# Mutating a minibinder against an HPt domain-containing protein from Butyrivibrio

The target was an HPt domain-containing protein from Butyrivibrio: MQDWKKELMDFNVDVNGSIERFSGREDRYVKYLKRFGEDTNFEDMKYAVEKGDVQAAFGACHTLKGLTGNLGFDGLTGTVCEVCEILRAGSLEGVKEKIETVNDNYFNIINVIKTLL

The starting minibinder had 91 residues: SAERRAELREEFRDYFAIVKGRLAFARERGIEIDDAQFDAMRAYIAEDFDPDDPELREFLESEEMQELMAEMDDNPEAAAVVQRLVDRLLQ

Computed backbone of the complex, before any changes:
């Protein structure tokens, strides 16, 4: 098994299911993983939450929900969905704490993408 | 150029195949795909295209593109997703 697949699976990424969703096109999955390595939505969401900007936080979170689902980031998607719904309602209650629960998983995934892809 | 037209044709065929695969995967497992998932991936794919490229606009409005879209008539849900990418690029 290639090192990047093993490392992503260790961080709760559904690599094989994602490749299947890309019609078996591993090259396309890798292309979009690499693009996610440059994505700013997680940091933009955190910054917007820090500034109390619920609308900007929601925009970033909504995009992130789509990306994590497409790329099979199963350790993130549940929490991102929960945060997205809190922000949709115009609230910041508990959002920072929820983001902290997935922060390490997110950065571990980014590190695999940037170092092994 | 003929080379550029061939590249554009293959990129749109590839995108259609990806959309079909995602819809088939979700249908098989009873998973609902929401608009956020398609919108986010559509944005990533749109980055492959320069909206100011006159060859892109010419291709998107061409009979060749219309024929390519017609090839997708067996999967109207996937064709609608691809059409949204086309609409985004022509804006």
């Amino acid at each position: 098994m290639q090192d990047w697949k093993k490392e992503l699976m260790d961080f709760n990424v559904d690599v094989n299911g994602s490749i299947e969703r890309f019609s078996g096109r591993e090259d396309r999955y890798v292309k979009y993983l690499k693009r996610f390595g440059e994505d700013t939505n997680f940091e933009d969401m955190k910054y917007a939450v820090e500034k109390g900007d619920v609308q900007a936080a929601f925009g970033a979170c909504h995009t992130l929900k789509g990306l994590t689902g497409n790329l099979g980031f199963d350790g993130l998607t549940g929490t991102v969905c929960e945060v997205c719904e809190i922000l949709r309602a115009g609230s910041l209650e508990g959002v920072k704490e929820k983001i902290e629960t997935v922060n390490d998983n997110y950065f571990n995934i980014i590190n695999v993408i940037k170092t092994l892809l | 150029s003929a080379e550029r037209r061939a590249e554009l044709r293959e990129e749109f065929r590839d995108y259609f195949a990806i959309v079909k695969g995602r819809l088939a995967f979700a249908r098989e497992r009873g998973i609902e795909i929401d608009d956020a998932q398609f919108d986010a991936m559509r944005a990533y794919i749109a980055e492959d295209f320069d909206p100011d490229d006159p060859e892109l606009r010419e291709f998107l409005e061409s009979e060749e593109m219309q024929e390519l879209m017609a090839e997708m008539d067996d999967n109207p849900e996937a064709a609608a997703v691809v059409q949204r990418l086309v609409d985004r690029l022509l804006q």

All structures and binding outcomes described here were computed, and none was measured.

## D48E

The D48E change was predicted to help binding. The starting design had no reliable placement on the target, but this mutant settled into a defined pose. Glu48, on binder helix 2, formed salt bridges with target Arg28 and Lys31, lay against that lysine, and hydrogen-bonded to target Tyr32. Glutamate carries the same charge as aspartate one methylene farther out, so the extra reach probably made the difference. This mutant became the reference.

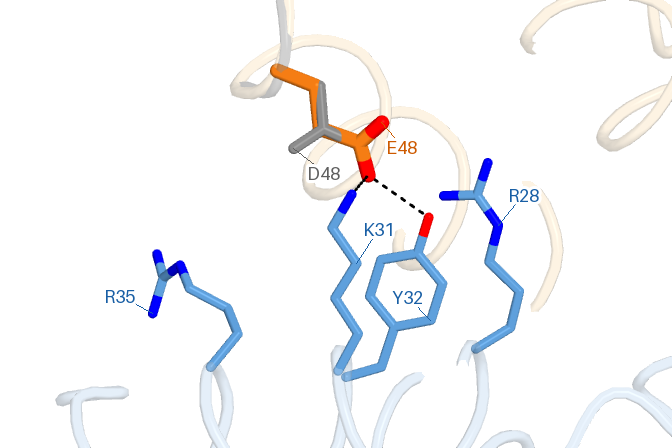
D48E beside target Arg28, Lys31, Tyr32 and Arg35, with the old side chain gray, the new one orange and target residues blue. Throughout, dashed lines are the polar contacts of just the one model drawn; a bond that most other predictions lack is treated as absent in the text.

## I18T+M41S+E47W

I18T+M41S+E47W in the binder was expected to lower affinity sharply. In the reference, binder Ile18 on helix 1 and Met41 on helix 2 both leaned on target Phe22, while binder Glu47 paired with target Arg35. The mutant had no dependable pose. Smaller polar side chains would cover the phenyl ring poorly, and tryptophan cannot form the salt bridge, but the loss could not be assigned to one mutation.

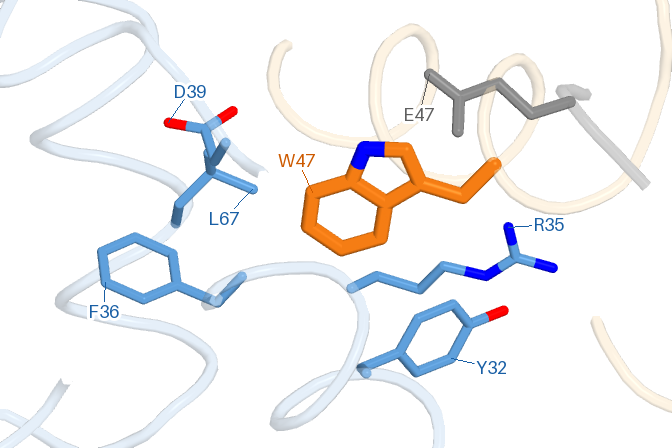
E47W with target Tyr32, Arg35, Phe36, Asp39 and Leu67.

## E11D+D34N+E47H

E11D+D34N+E47H made predicted binding much weaker. Binder Glu11 on helix 1, Asp34 in the following loop and Glu47 on helix 2 had formed salt bridges with target Arg28, Lys65 and Arg35, respectively. Shortening one acid and removing the charge from the other two plausibly weakened the match to this basic surface, and no convincing complex emerged.

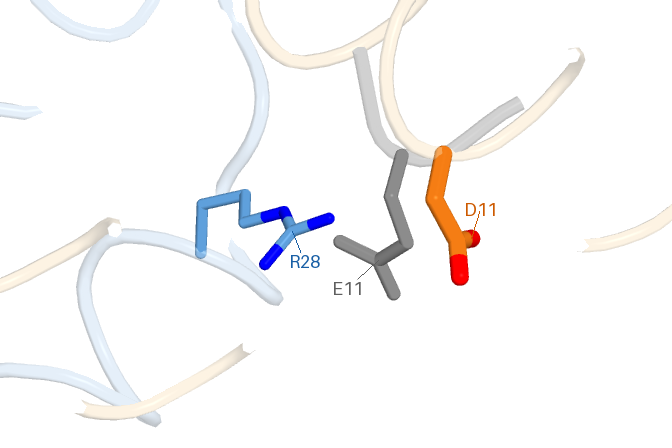
E11D near target Arg28, with the mutant laid onto the reference pose.

## Q37D

The Q37D change was predicted to hurt binding. Gln37, on binder helix 2, had rested against target Gly66, Gly69 and Asn70, with a backbone hydrogen bond to the asparagine. Asp37 instead packed against target Lys65 and formed a salt bridge with it. The pose shifted, bringing binder Met41 onto target Tyr32 and Asn70 while helix 1 lost packing against target Glu20, Arg21 and Arg28. The new ion pair apparently did not repay the lost fit.

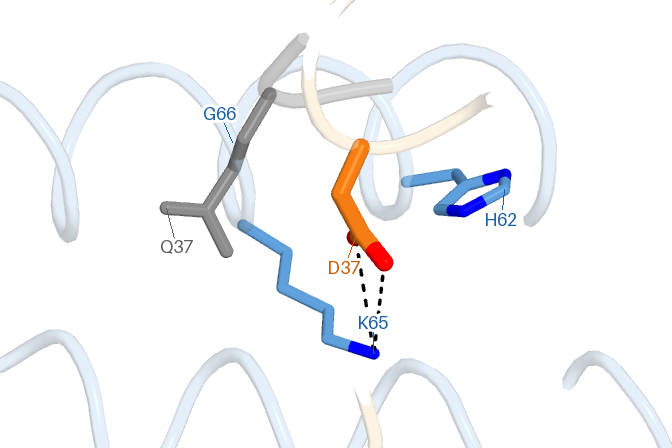
Q37D with target His62, Lys65 and Gly66, the old binder laid onto the new pose.

## A17K

A17K in the binder was expected to lower affinity greatly. Ala17, on helix 1, had made only a backbone hydrogen bond to target Ser23, which lysine could in principle keep, yet the mutant could not be placed reliably. Added positive charge may have suited this arginine-rich face poorly, but the contacts did not explain so large a loss.

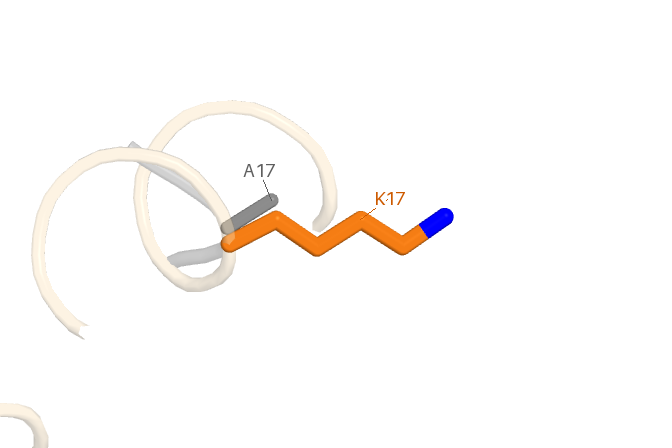
A17K laid onto the reference pose, with no target residue close enough to draw.

## A40E

A40E made modelled binding far weaker. Ala40, on binder helix 2, had sat against target Gly66 and Leu67. An alanine facing a glycine lets two helices approach closely, so there was probably little room for glutamate and little water to accommodate its charge. The complex lost its defined arrangement.

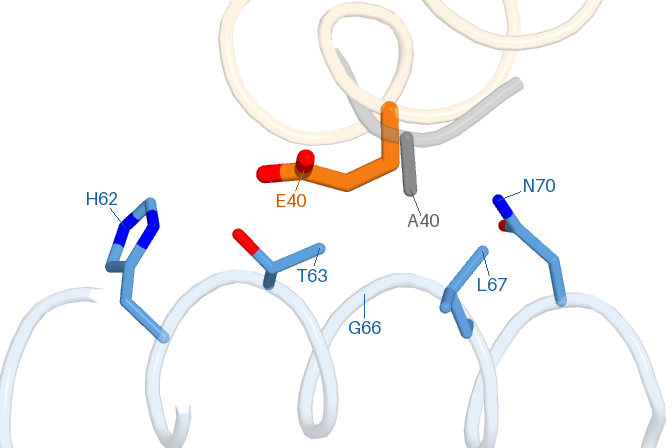
A40E with target His62, Thr63, Gly66, Leu67 and Asn70.

## D14L+F25Y+Y44Q

The D14L+F25Y+Y44Q combination hurt predicted binding. On binder helix 1, Asp14 had paired with target Arg25 and Arg28, and Phe25 had lain along target Glu20 and Arg21. On helix 2, Tyr44 had nestled among target Tyr32, Arg35 and Leu67 and hydrogen-bonded to target Asp39. No clear pose survived. Losing the acid or the ring seemed likelier to matter than adding a hydroxyl, though the effects were not separated.

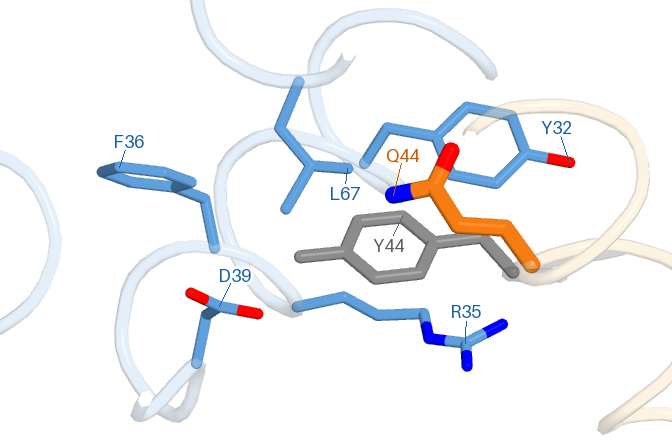
Y44Q among target Tyr32, Arg35, Phe36, Asp39 and Leu67.

## E11Q+I18A+A40Q

E11Q+I18A+A40Q in the binder was expected to reduce affinity severely, and the placement became uncertain. The mutations neutralized a partner of target Arg28, trimmed the isoleucine that touched target Phe22 and Arg28, and put a longer side chain opposite target Gly66 and Leu67. Lost attraction, a cavity and crowding could each have contributed.

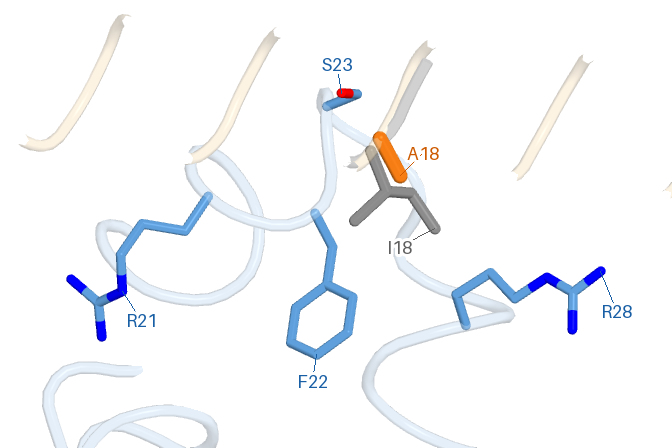
I18A laid onto the reference pose, near target Arg21, Phe22, Ser23 and Arg28.

## I18M+A36N+A40H

I18M+A36N+A40H made computed binding much weaker, leaving no trustworthy pose. Methionine kept binder position 18 hydrophobic but changed the shape offered to target Phe22. On binder helix 2, Ala36 had touched target His62, a turn away from where Ala40 met target Gly66 and Leu67. Enlarging both alanines may have held the helices apart.

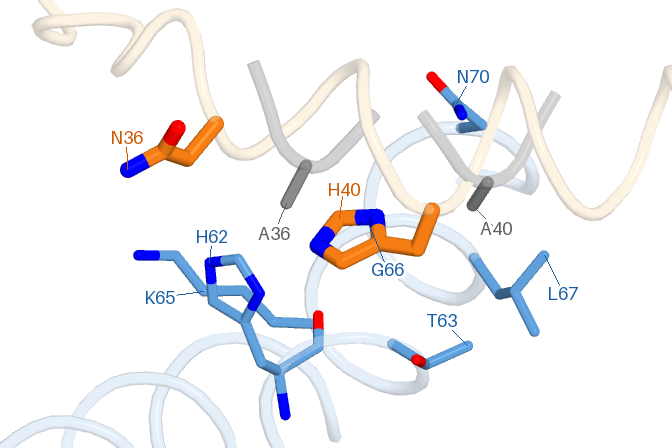
A40H and A36N with target His62, Thr63, Lys65, Gly66, Leu67 and Asn70.

## R22D

The R22D change was predicted to hurt binding badly. Arg22, on binder helix 1, sat close to the like charge of target Arg21, so an acid might have looked attractive. However, Arg22 also packed against that arginine and hydrogen-bonded to target Asn70. The short, charged aspartate presumably failed to replace those contacts, and the mutant found no settled position.

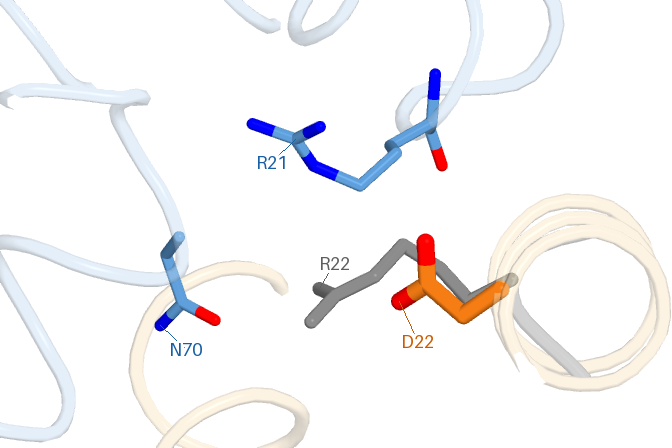
R22D laid onto the reference pose, beside target Arg21 and Asn70.

## Y44W

Y44W in the binder was expected to lower affinity. Trp44 kept the packing against target Tyr32, Arg35 and Leu67 and also reached target Phe36, but gave up the hydrogen bond to target Asp39. The binder moved, gaining contacts such as its Met41 with target Tyr32 while helix 1 lost contacts with target Arg21, Ser23 and Arg28. The site seemed to accept a larger ring only at a cost to the overall fit.

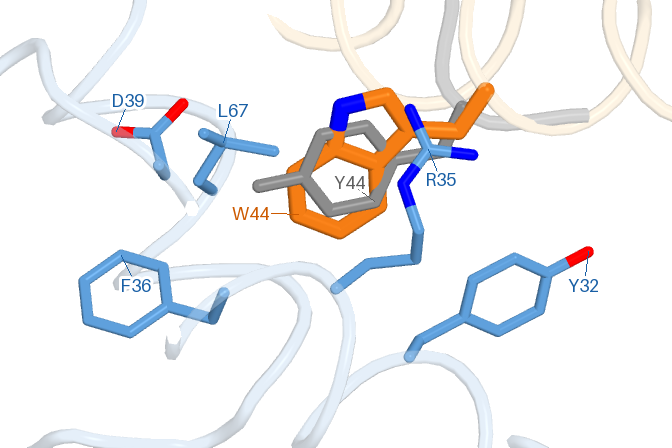
Y44W among target Tyr32, Arg35, Phe36, Asp39 and Leu67.

## Y44V

Y44V made predicted binding far weaker, and unlike the tryptophan mutant, this one had no well-defined pose. Valine was probably too short to span target Tyr32, Arg35 and Leu67, and it had no hydroxyl for target Asp39. Hydrophobicity alone thus appeared insufficient at binder position 44.

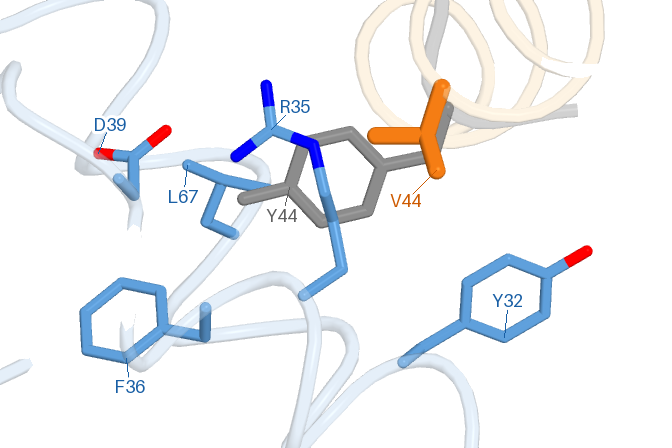
Y44V laid onto the reference pose, with target Tyr32, Arg35, Phe36, Asp39 and Leu67.

## Q83E

The Q83E change greatly hurt modelled binding. Gln83 lay on binder helix 5 and had no consistent contact with the target, yet the mutant no longer docked convincingly. The contacts offered no explanation.

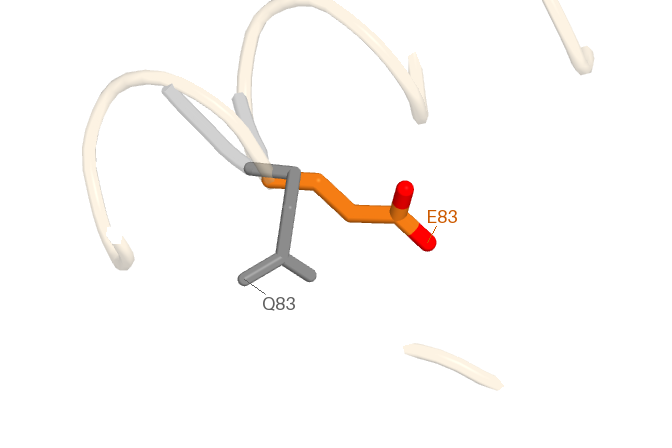
Q83E laid onto the reference pose, with no target residue near enough to show.

## I45D

I45D in the binder was expected to reduce affinity. Ile45, on helix 2, had packed against target Tyr32, which binder Tyr44 and Glu48 also engaged. With aspartate the pose became unreliable, suggesting that this spot called for nonpolar surface despite the basic target residues nearby.

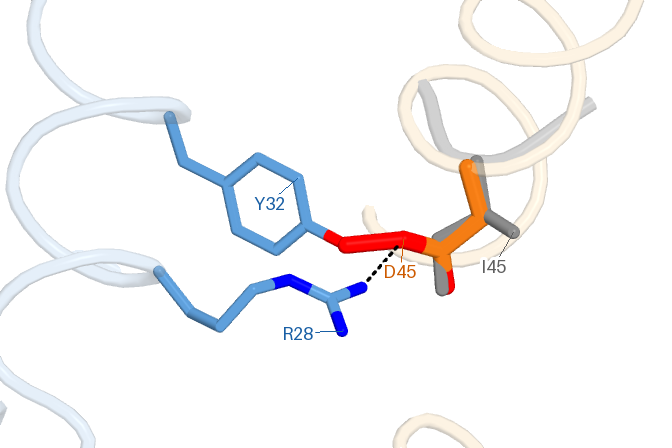
I45D beside target Arg28 and Tyr32.

## A17V+Y44R+I45F

A17V+Y44R+I45F made computed binding much weaker, with no credible placement. Binder Tyr44 and Ile45, both packed against target Tyr32, were replaced at once. Arginine may have been repelled by target Arg35, and phenylalanine may have been too bulky. Valine, less comfortable in a helix than alanine, could also have disturbed the backbone hydrogen bond to target Ser23.

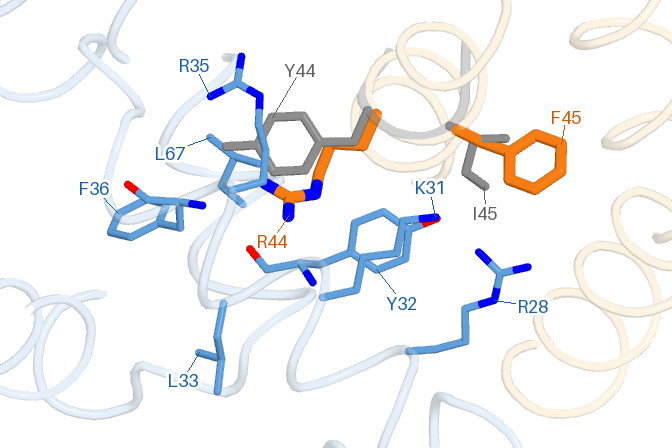
Y44R and I45F laid onto the reference pose, with target residues including Arg28, Tyr32, Arg35 and Leu67.

## A17Q+Q37Y+Y44V

The A17Q+Q37Y+Y44V combination was predicted to hurt binding severely, and it gave no reliable complex. Y44V had already caused a large loss alone, so removing the ring from target Tyr32, Arg35 and Leu67 may have been enough. Little could be learned about the glutamine near target Ser23 or the tyrosine opposite target Gly66 and Gly69.

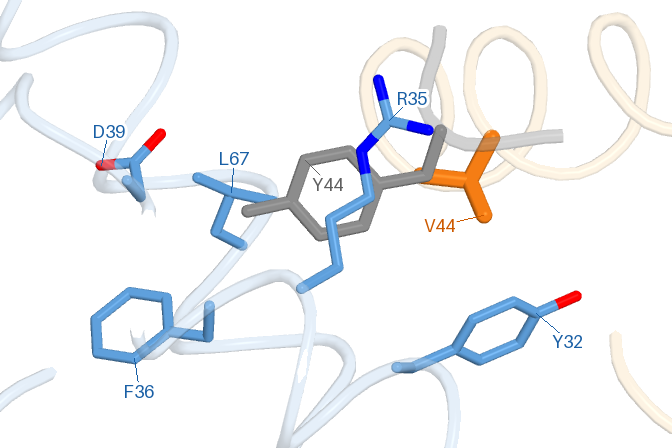
Y44V with target Tyr32, Arg35, Phe36, Asp39 and Leu67.

## F25D+Q37P+A40Y

F25D+Q37P+A40Y in the binder was expected to lower affinity steeply. Aspartate replaced a ring that had packed against target Glu20 and Arg21, putting one acid near another. Proline risked distorting helix 2 where it met target Asn70, and tyrosine was probably too large to sit against target Gly66. Any of these could have explained why the pose was lost.

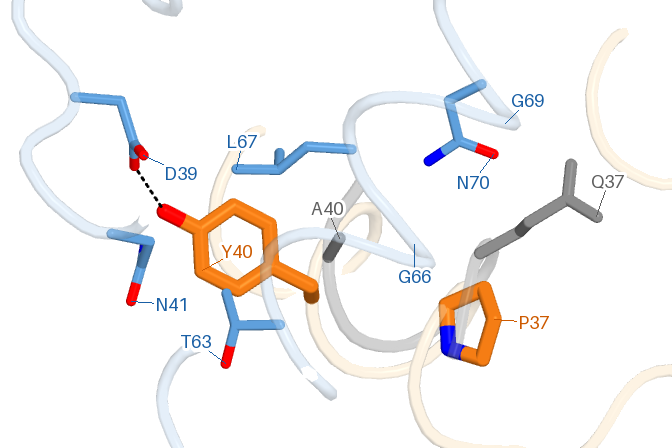
A40Y and Q37P with target residues including Thr63, Gly66, Leu67, Gly69 and Asn70.

## G21A+R22N+E47D

G21A+R22N+E47D made predicted binding much stronger. Binder Gly21 had only grazed target Ser23, whereas Ala21 packed against both target Arg21 and Ser23, and may also have steadied helix 1. Binder Asn22 gave up the hydrogen bond to target Asn70, but stayed against target Arg21 and hydrogen-bonded to its backbone, without the former charge conflict. Since R22D had fared badly, the neutral amide, which can donate hydrogen bonds, may have mattered more than simply removing the positive charge. Binder Asp47 kept the salt bridge with target Arg35.

Elsewhere, binder Phe25 reached target Gly17 and binder Met41 reached target Asn70, although binder Ala17 lost its hydrogen bond to target Ser23 and binder Glu28 approached the like-charged target Glu20. None of the three mutations was tested alone, so none could be singled out. All were carried forward with D48E as the new reference.

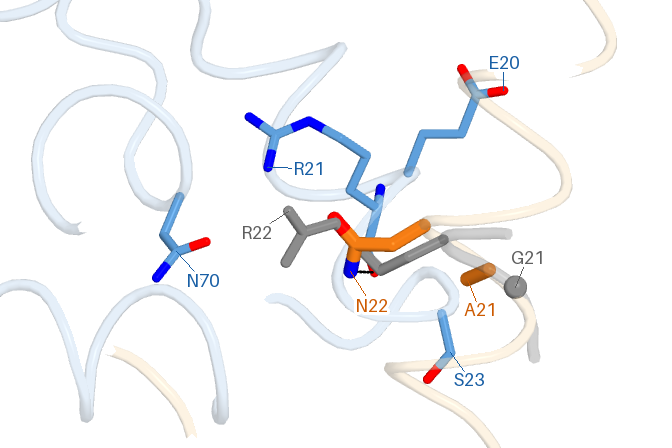
R22N and G21A with target Glu20, Arg21, Ser23 and Asn70.

## I18T+A36P+I45M

The I18T+A36P+I45M combination hurt predicted binding relative to the new reference. Binder Thr18 still touched target Phe22 and hydrogen-bonded to the backbone of target Arg21, but no longer packed against target Arg28. Binder Pro36 stayed on target His62, and binder Met45 touched target Arg28 as well as Tyr32.

The pose shifted, breaking the salt bridge from binder Asp14 to target Arg28 and lifting binder Ala21 off target Ser23. Binder Asn22 traded its bond to the target backbone for other hydrogen bonds to Arg21 and Asn70, and binder Glu11 paired with target Arg25. The gains apparently did not cover the losses, and the reference was kept.

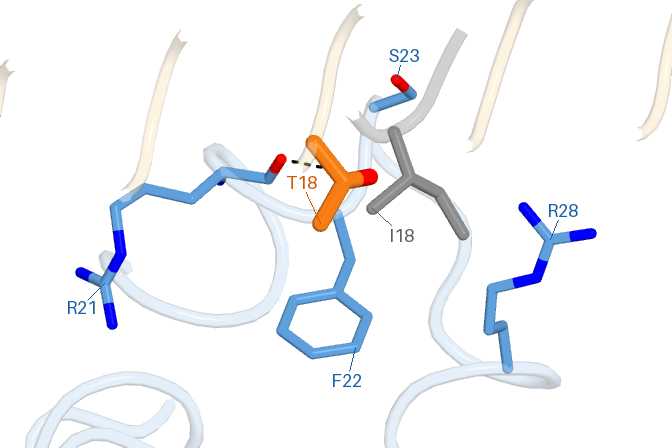
I18T with target Arg21, Phe22, Ser23 and Arg28.

## What this target wants from a binder

The best design carried G21A+R22N+E47D+D48E. It had a confidently modelled interface and was predicted to bind far better than the starting design.

Its sequence was: SAERRAELREEFRDYFAIVKANLAFARERGIEIDDAQFDAMRAYIADEFDPDDPELREFLESEEMQELMAEMDDNPEAAAVVQRLVDRLLQ

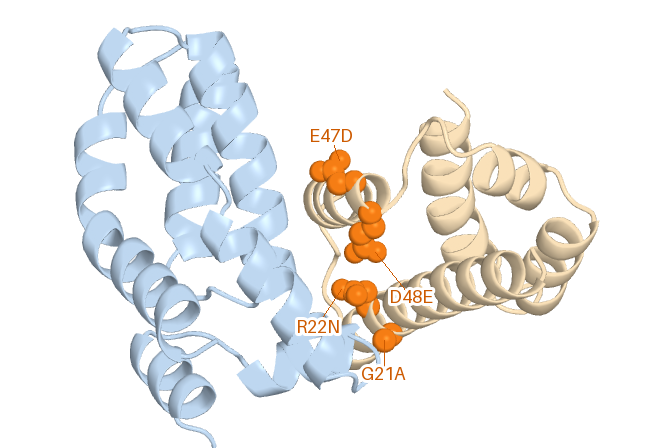
The whole final complex, with the target pale blue, the binder pale orange and the side chains that differ from the start as orange spheres.

The predictions favored a binder whose helix 2 lay close against the target, with small Ala36 and Ala40 facing target His62, Gly66 and Leu67, and neutral Gln37 lying across target Gly66, Gly69 and Asn70. Tyrosine was the best residue tried at binder position 44, combining aromatic packing with a hydrogen bond to target Asp39. The binder's hydrophobic Ile18 and Met41 covered target Phe22, and its Ile45 covered target Tyr32.

Around this core, the predictions favored acids. Binder Asp14, Asp34, Asp47 and Glu48 paired with target Arg28, Lys65, Arg35 and Lys31, respectively, and the longer acid was preferred at position 48. Along helix 1, the favored combination placed small Ala21, neutral Asn22 and aromatic Phe25 around target Arg21, with binder Arg29 pairing with target Glu20.

The predictions argued against acids at binder positions 22, 37, 40 and 45, lysine at 17, replacing Tyr44 and, for no evident reason, glutamate at 83. Other large residues at 40 and smaller ones at 18 also fared poorly, though only in combinations. Basic as this target surface was, the favored place for negative charge was where it could reach a partner without displacing close packing.